User: A phenylalanine, standing where a loop turns into a helix, marks one end of a site that otherwise runs largely across beta strands. The target is an SgcJ/EcaC family oxidoreductase from Enterococcus, possibly just one domain of it, and the binder is a 65-residue minibinder.

Target: MKEEELLFNELQRSWIQRNPRDFAACFANDGTLIAFDGTYVKGKNEIYQYVQDLFQVEQDLLYQSVPVELKRLTPTIVLFRCHTGKTRRQTDHIVDERMAHLTLLLQKKAVWEIVLMQYTPAPFETYAKIRHAFQNGLGKSTD

Starting binder: SDKDEKLFYMQLQIRDLEEIIDMLEEVRDNSDDDEEAEDAQELVDAIKIILELNEEAYQALADSN

Folding the sequences together gives this model.
């Protein structure tokens, strides 16, 4: 498994485990997170605080992401594109609200880091496509 | 309205993407390594695809009732 894919897995694991320190550690020091509602969060420490607050509010529902595309643009630059939605505790059943596209820009300097993580709210017309991607991704990814 | 606020947030996401494109173009233009400059250009092109997706989402929301 490539190092940049390990970083993506660590991001997902830290999110599922509700560990804000490990989540923020995935980012470059000046990394950027653009939230669903347009909130702009710049900086590893600011991202830590942002997700810490989210984990206090979201007790039962987690945003989950299903990869749609992984592009290796250079040996040191990778783009991940995912569909995202809220699910109840690792089910393949997502709720019909706040569906989004997730874009991750990864770059390797000394180590691989997230330079950009952007949630883009999905138009309502695309919800069926997102649900379909989750049914295929979540239902087939576990043994 | 909630719709107008959401459209505004989408414009913010677009603006931030444009800023990141500008930074990557700066790296491309100032790099002494041709491969790195080309890699940066490819990233600019990839982010422009994200920008197109955001503009499509903006238009779909703007047209919704």
């Amino acid at each position: 498994m490539k190092e940049e894919e390990l970083l993506f897995n660590e991001l997902q694991r830290s999110w599922i485990q509700r560990n804000p320190r490990d989540f923020a550690a995935c980012f470059a020091n000046d990394g950027t997170l653009i939230a669903f509602d347009g909130t702009y969060v710049k900086g590893k420490n600011e991202i830590y605080q942002y997700v810490q607050d989210l984990f206090q509010v979201e007790q039962d529902l987690l945003y989950q992401s299903v990869p749609v595309e992984l592009k290796r643009l250079t040996p040191t630059i990778v783009l991940f594109r995912c569909h995202t939605g809220k699910t109840r505790r690792q089910t393949d059943h997502i709720v019909d609200e706040r569906m989004a596209h997730l874009t991750l820009l990864l770059q390797k300097k000394a180590v691989w880091e997230i330079v950009l993580m952007q949630y883009t709210p999905a138009p309502f017309e695309t919800y069926a496509k997102i649900r379909h991607a989750f049914q295929n991704g979540l239902g087939k990814s576990t043994d | 309205s909630d719709k107008d606020e959401k459209l505004f947030y989408m414009q913010l996401q677009i603006r931030d993407l444009e800023e990141i494109i500008d930074m990557l173009e700066e790296v491309r233009d100032n790099s002494d390594d041709d491969e790195e400059a080309e890699d940066a250009q490819e990233l600019v092109d990839a982010i422009k695809i994200i920008l197109e997706l955001n503009e499509e989402a903006y238009q779909a929301l703007a047209d919704s009732n």

How does the binder sit?

Expert: Every structure and binding outcome here comes from computation, with nothing measured. The binder's first helix lies against target Ile34, Asp37, Gly38 and Tyr40, while its second runs from target Leu73 across the strands to Pro123, beside that phenylalanine, Phe124.

User: What happens with Asn54Leu and Ala60Pro in the binder's second helix?

Expert: Predicted binding is essentially unchanged, so the starting sequence remains the best design so far. Asn54 hydrogen-bonds to target Thr120, and Ala60 grazes target Pro123. Leucine cannot make that bond and proline tends to disrupt helices, but the mutant has no reliable placement, so the tie says little about either.

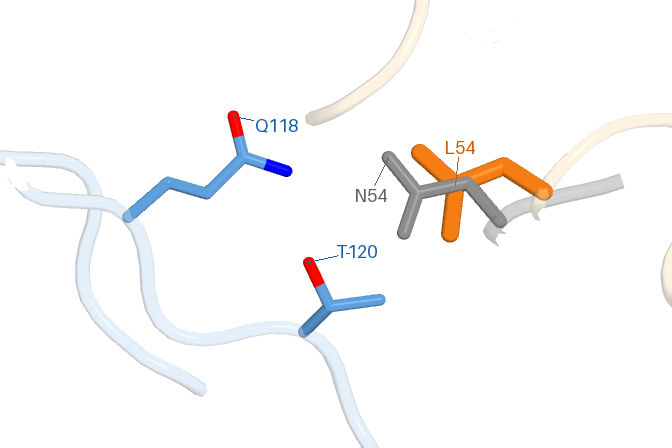
Asn54Leu near target Gln118 and Thr120, with the old side chain gray, the new one orange and target residues blue. Each close-up shows one of several predicted models, with close polar atoms joined by dashes; the text counts only contacts that most of the models share.

User: And Tyr9Phe, in the first helix?

Expert: It ranks about level and is not kept. Either ring rests against target Asp37 and Gly38, which suggests that the tyrosine hydroxyl adds little in this pose.

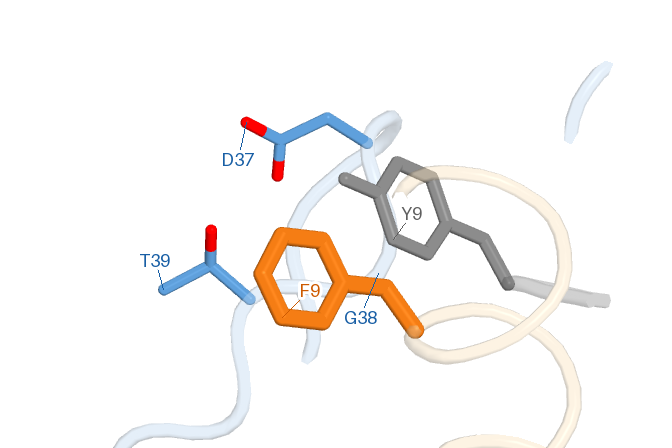
Tyr9Phe with target Asp37, Gly38 and Thr39.

User: What about Gln13Gly with Ala57Asn?

Expert: This mutant is predicted to bind worse. Gln13 lies against target Ile34 and Gly38 and hydrogen-bonds to the backbone of Ala35 and Tyr119, which glycine has no side chain to do. Asparagine puts a polar group where Ala57 meets target Pro123. Either could matter, and the new pose is too uncertain to tell.

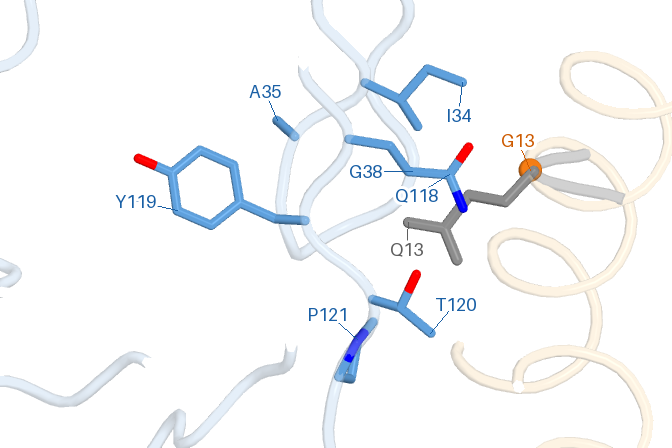
Gln13Gly laid onto the earlier pose, near target Ile34, Ala35, Gly38 and Tyr119.

User: How does Ala46Gln with Asn54Ala fare?

Expert: There is no real change in predicted binding, and neither is retained. Ala46 only brushes target Leu73 and Leu79, and glutamine is longer and more polar. Alanine at 54 gives up the hydrogen bond to target Thr120. With the pose unresolved, the contacts don't explain the tie.

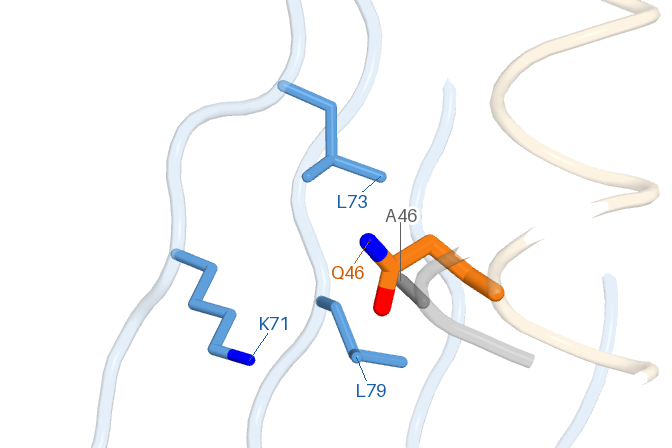
Ala46Gln with target Lys71, Leu73 and Leu79.

User: Suppose Met10Phe, Leu43Tyr, Ile50Leu and Ala57Pro come together.

Expert: They are predicted to destabilize the complex. Met10 has no consistent partner, but Leu43 nestles against target Leu73, Ile77 and Leu105, Ile50 against Thr103, and Ala57 against Pro123. Tyrosine might crowd that nonpolar patch, or proline might bend the helix. No dependable pose emerges, and no single substitution can be blamed.

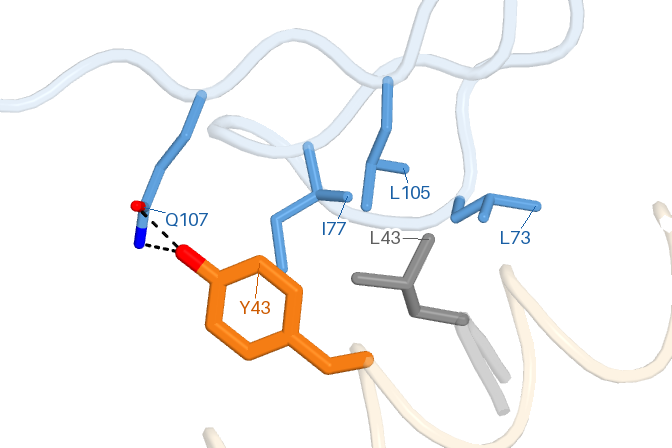
Leu43Tyr among target Leu73, Ile77, Leu105 and Gln107.

User: What does Ile20Val do?

Expert: It leaves predicted binding about where it is, and isoleucine stays. Valine is one carbon smaller yet still reaches target Leu116, so either branched side chain seems adequate here.

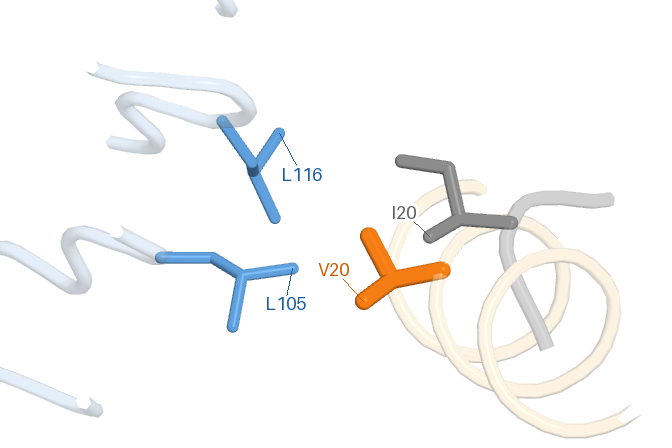
Ile20Val beside target Leu105 and Leu116.

User: And Leu17Tyr together with Ile20Val?

Expert: That pair ranks lower. Since Ile20Val alone is neutral, Leu17Tyr is the likely cause. Leu17 sits against target Gln118, where a large, rigid ring may not fit, though the mutant's placement is too doubtful to show a clash.

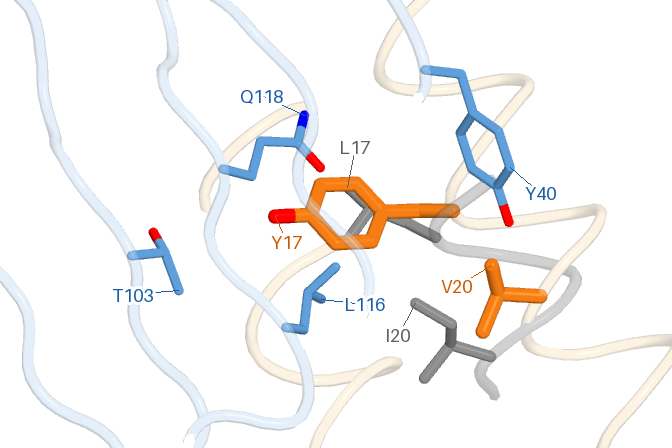
Leu17Tyr and Ile20Val with target Tyr40, Thr103, Leu116 and Gln118.

User: What comes of Asp39Ser with Leu53Tyr?

Expert: Predicted binding holds roughly steady, and the pair is set aside. Asp39 touches target Thr74, while Leu53 just reaches target Arg81. The substitutions remove a charge and add a ring, but their contacts cannot be assigned with confidence.

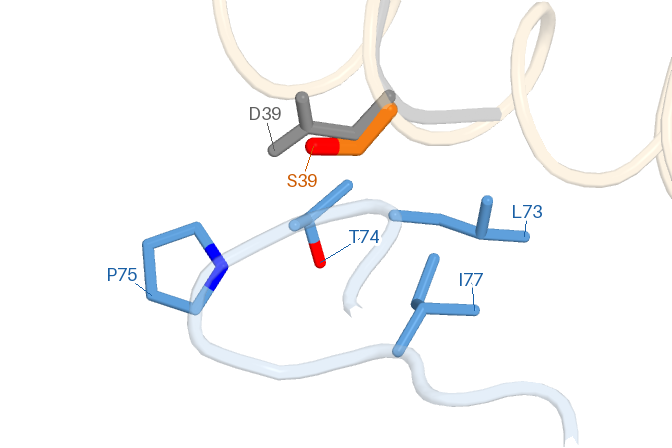
Asp39Ser laid onto the earlier pose, near target Leu73, Thr74, Pro75 and Ile77.

User: What if Gln13Gly is paired with Val44Ile?

Expert: The combination is predicted to diminish binding. Val44 has no lasting contact with the target, whereas Gln13 bonds to its backbone at Ala35 and Tyr119. Both mutants with Gly13 fall behind, hinting that this version of the binder relies on glutamine, but neither isolates the substitution or settles into a clear pose.

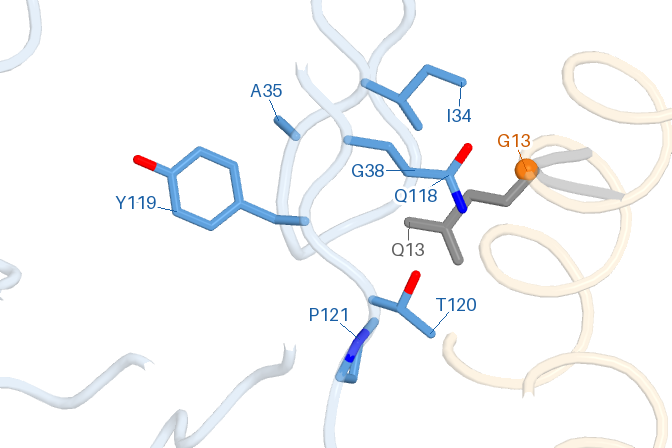
Gln13Gly laid onto the earlier pose, with target Ile34, Ala35, Gly38 and Tyr119.

User: How about Tyr9Arg, Asp16Val, Leu17Gln and Leu43Glu?

Expert: Predicted binding is reduced. All are interface positions: Tyr9 meets target Asp37 and Gly38, Asp16 meets Ile34 and Tyr40, Leu17 meets Gln118, and Leu43 meets Leu73, Ile77 and Leu105. Putting a carboxylate against that last, nonpolar group is a plausible cost, although the pose is uncertain and the effects cannot be separated.

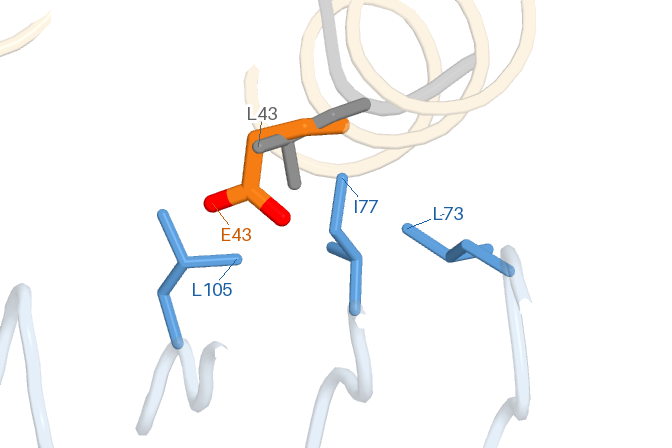
Leu43Glu laid onto the earlier pose, facing target Leu73, Ile77 and Leu105.

User: Does Glu42Gln make a difference?

Expert: It ranks about the same, so the starting sequence is still the best design so far. Glu42 only skims target Leu73. Glutamine keeps the shape without the charge, and its position against the target is unresolved.

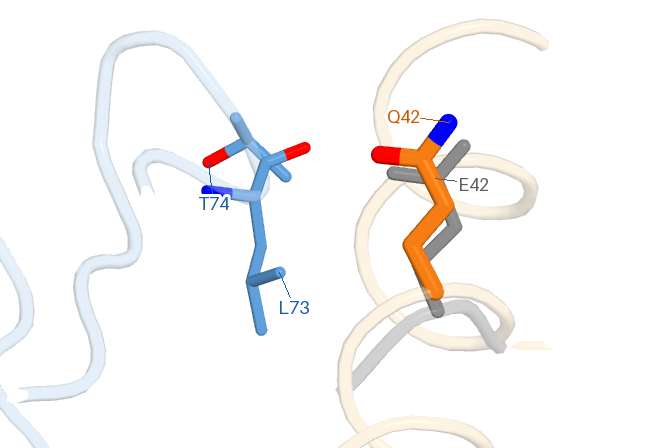
Glu42Gln near target Leu73 and Thr74.

User: What about Ile47Phe with Ala57Leu?

Expert: This mutant is predicted to bind far better and becomes the best design so far. Ile47 has no steady partner, but Phe47 reaches target Leu105 and Leu116. Ala57 touches only target Pro123, while Leu57 also covers His101 and Thr120. Larger nonpolar side chains probably fill vacant space, though the credit cannot be divided.

The binder also shifts. Its Lys6 gains a hydrogen bond to target Tyr127, Tyr9 trades target Gly38 for Phe36, and Met10 meets target Thr120. Binder Asp16 and Leu17 lose touch with target Ile34 and Gln118, respectively.

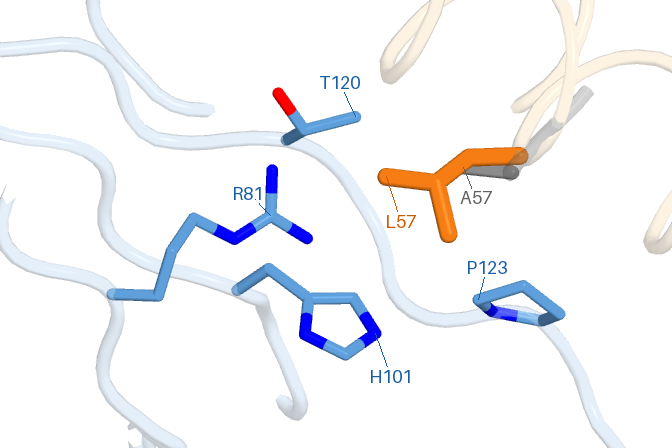
Ala57Leu with the old binder laid onto the new pose, beside target Arg81, His101, Thr120 and Pro123.

User: On that design, what do Gln13Glu, Leu43Glu, Asn54Ser and Leu61Ala do?

Expert: The mutant ranks far lower and cannot be placed reliably. Gln13 bonds to the target backbone at Ala35, Phe36 and Tyr119, and glutamate lacks its hydrogen-bond donor. Leu43, now against target Gln107, becomes charged. Serine shortens Asn54, which bonds to target Gln118 and Thr120, and alanine trims Leu61, which covers target Pro123 and Phe124. Any of these could contribute.

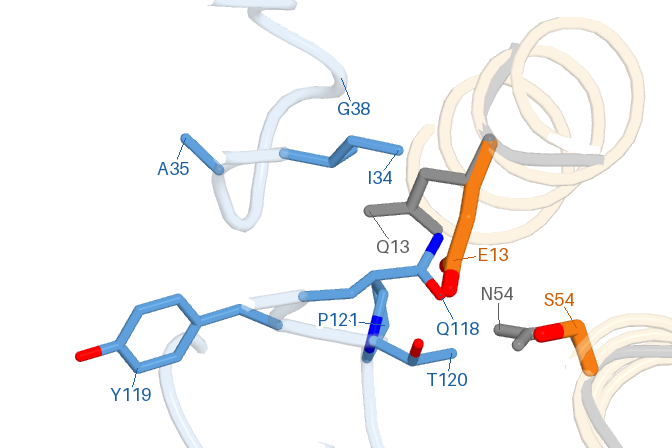
Gln13Glu and Asn54Ser laid onto the earlier pose, with target Ala35, Gln118, Tyr119 and Thr120.

User: And Asn54Ser alone?

Expert: It is predicted to destabilize the complex greatly, and the pose becomes uncertain. Serine is probably too short to bridge target Gln118 and Thr120 as the asparagine amide does. This could account for the previous drop by itself. Mutants with leucine or alanine here tie with the starting design, so the dependence on asparagine seems to belong to the shifted pose.

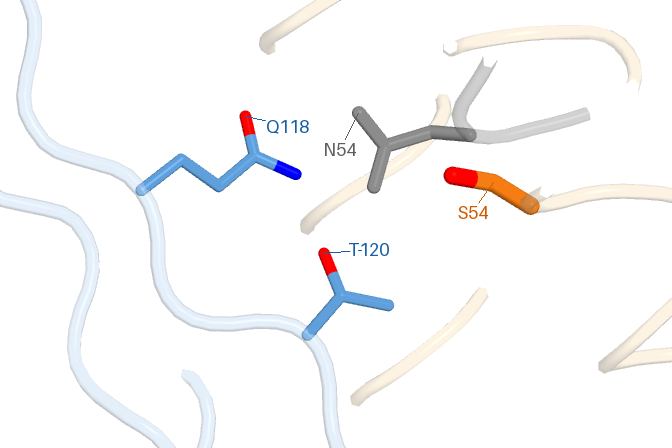
Asn54Ser with target Gln118 and Thr120.

User: What is the effect of Leu61Gln?

Expert: It is predicted to boost binding, giving a new best design so far. Leu61 lies against target Pro123 and Phe124, and glutamine keeps only the proline contact. That loss doesn't explain the gain, though a polar tip may suit a partly exposed spot near the end of the helix.

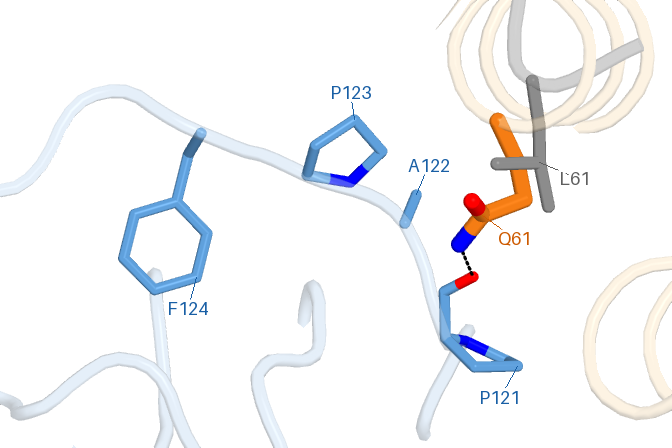
Leu61Gln beside target Pro121, Ala122, Pro123 and Phe124.

User: How do Tyr9Arg and Ile20Gln compare with that?

Expert: They are predicted to bind worse as a pair. Tyr9 fits against target Phe36, Asp37 and Pro121, while arginine makes only glancing contact with the first two and forms no salt bridge. Gln20 keeps isoleucine's contact with target Tyr40 and adds a hydrogen bond to Thr32. Elsewhere, binder Asn54 gains a bond to target Thr120, and Gln13 loses its bond to the target's Phe36 backbone. Losing the ring may outweigh the new bonds, but neither substitution is isolated.

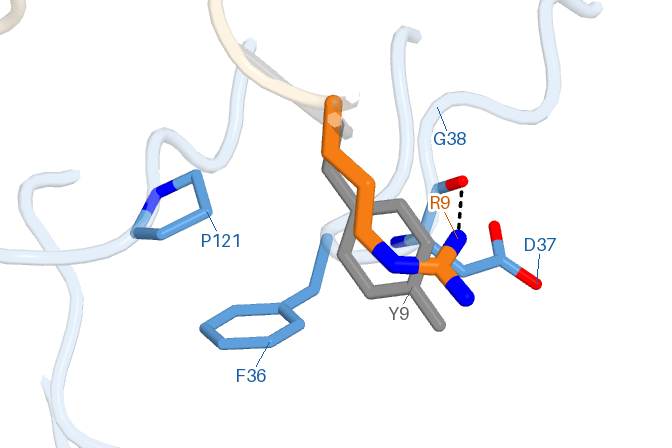
Tyr9Arg with target Phe36, Asp37, Gly38 and Pro121.

User: What happens with Leu12Lys, Gln13Gly, Asp16His and Ala62Leu?

Expert: Predicted binding is improved, and this is now the best design so far. Leu12 scarcely meets target Asp37 and Gly38, whereas Lys12 bonds to the Asp37 backbone and rests on Gly38. His16 keeps aspartate's contact with target Tyr40, adds Ile34 and bonds to the Gly38 backbone. Gly13 gives up glutamine's hydrogen bonds, and position 62 has no steady target contact before or after. Binder Leu17 also gains target Ile34, and Glu42 gains target Thr74.

The earlier Gly13 mutants rank lower, so context appears to matter. Lys12 and His16 may take over the job of gripping the target backbone, though the result belongs to the whole set.

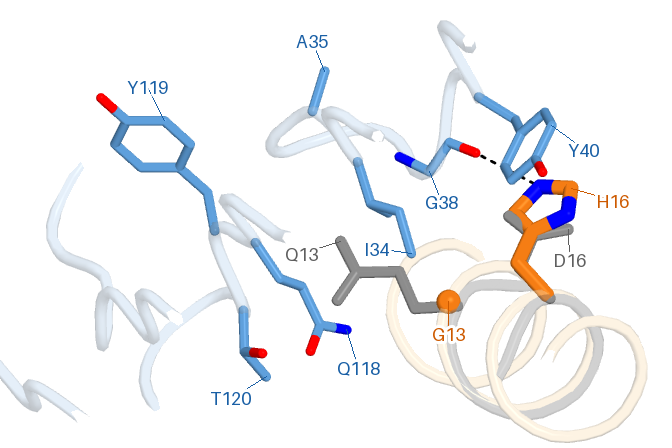
Gln13Gly and Asp16His with target Ile34, Ala35, Gly38, Tyr40 and Tyr119.

User: And Arg15Ser with Val44Ile?

Expert: These are predicted to diminish binding. Neither position holds a consistent target contact in either form, so direct contacts offer no explanation. Binder Lys6 loses its bond to target Tyr127, and Ala60 leaves target Glu125, perhaps through a small change in how the helices sit.

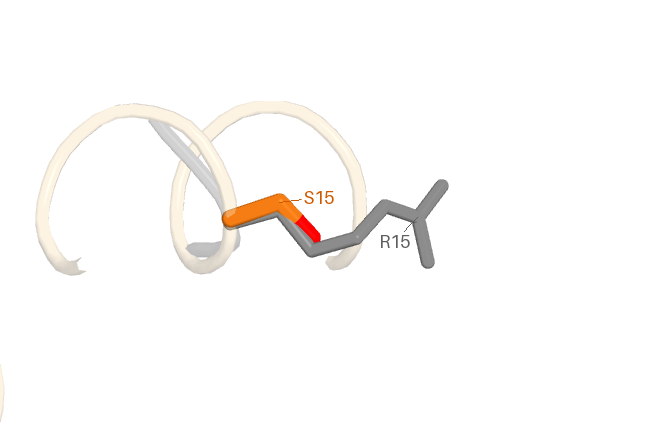
Arg15Ser, with no target residue close enough to be drawn.

User: What about Lys6Asp with Phe47Leu?

Expert: The mutant ranks about even and is not adopted. Lys6 touches target Pro121 and Phe124 and bonds to Tyr127 and the Ala122 backbone. Aspartate keeps only Pro121 but forms a salt bridge with target Arg98, as does binder Glu5. Leu47 retains target Leu105 but loses phenylalanine's reach to Val115 and Leu116. Binder Tyr9, Leu17 and Glu42 also part from target Pro121, Ile34 and Thr74, respectively. The new charge pairs may offset the lost packing.

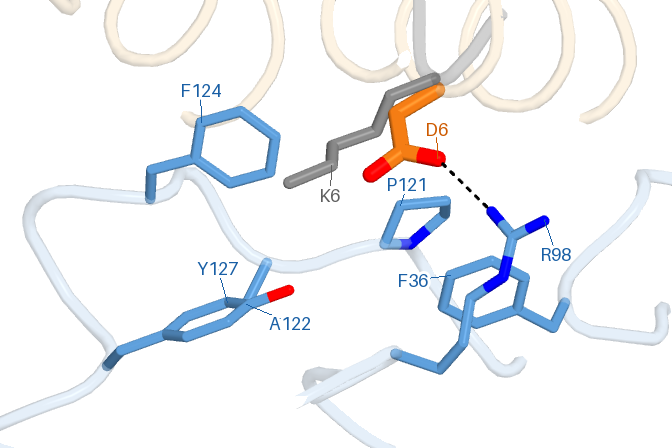
Lys6Asp among target Phe36, Arg98, Pro121, Ala122, Phe124 and Tyr127.

User: Which design comes out on top?

Expert: The one carrying Leu12Lys, Gln13Gly, Asp16His, Ile47Phe, Ala57Leu, Leu61Gln and Ala62Leu. It is predicted to bind far better than the starting design, with a confidently modelled interface.

Final binder: SDKDEKLFYMQKGIRHLEEIIDMLEEVRDNSDDDEEAEDAQELVDAFKIILELNEELYQAQLDSN

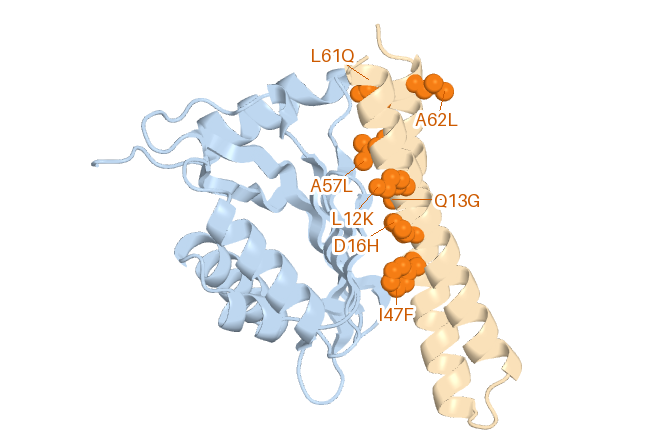
The whole final complex, with the target pale blue, the binder pale orange and side chains that differ from the start as orange spheres.

User: So what does this target want from a binder?

Expert: The predictions favor substantial nonpolar side chains along the second helix: Phe47 against target Leu105, Val115 and Leu116, Ile50 against Leu79, Thr103, Leu105 and Leu116, and Leu57 against His101, Thr120 and Pro123. Among them, Asn54 supplies an amide for target Gln118 and Thr120, the clearest single requirement in this pose. Position 61 does better with glutamine, which in the final model also bonds to the backbone of target Phe124.

On the first helix, they favor a ring at position 9 against target Phe36 and Pro121, and hydrogen-bond donors for the target backbone around Ala35 to Gly38, from either Gln13 or Lys12 with His16. Lys6 reaches target Tyr127, though a mutant pairing Asp6 with target Arg98 does about as well.

The predictions argue against serine at 54 and probably tyrosine at 17. Less certainly, since these come only in combinations, they disfavor arginine at 9, glutamate at 43, and removing Gln13 without other donors nearby.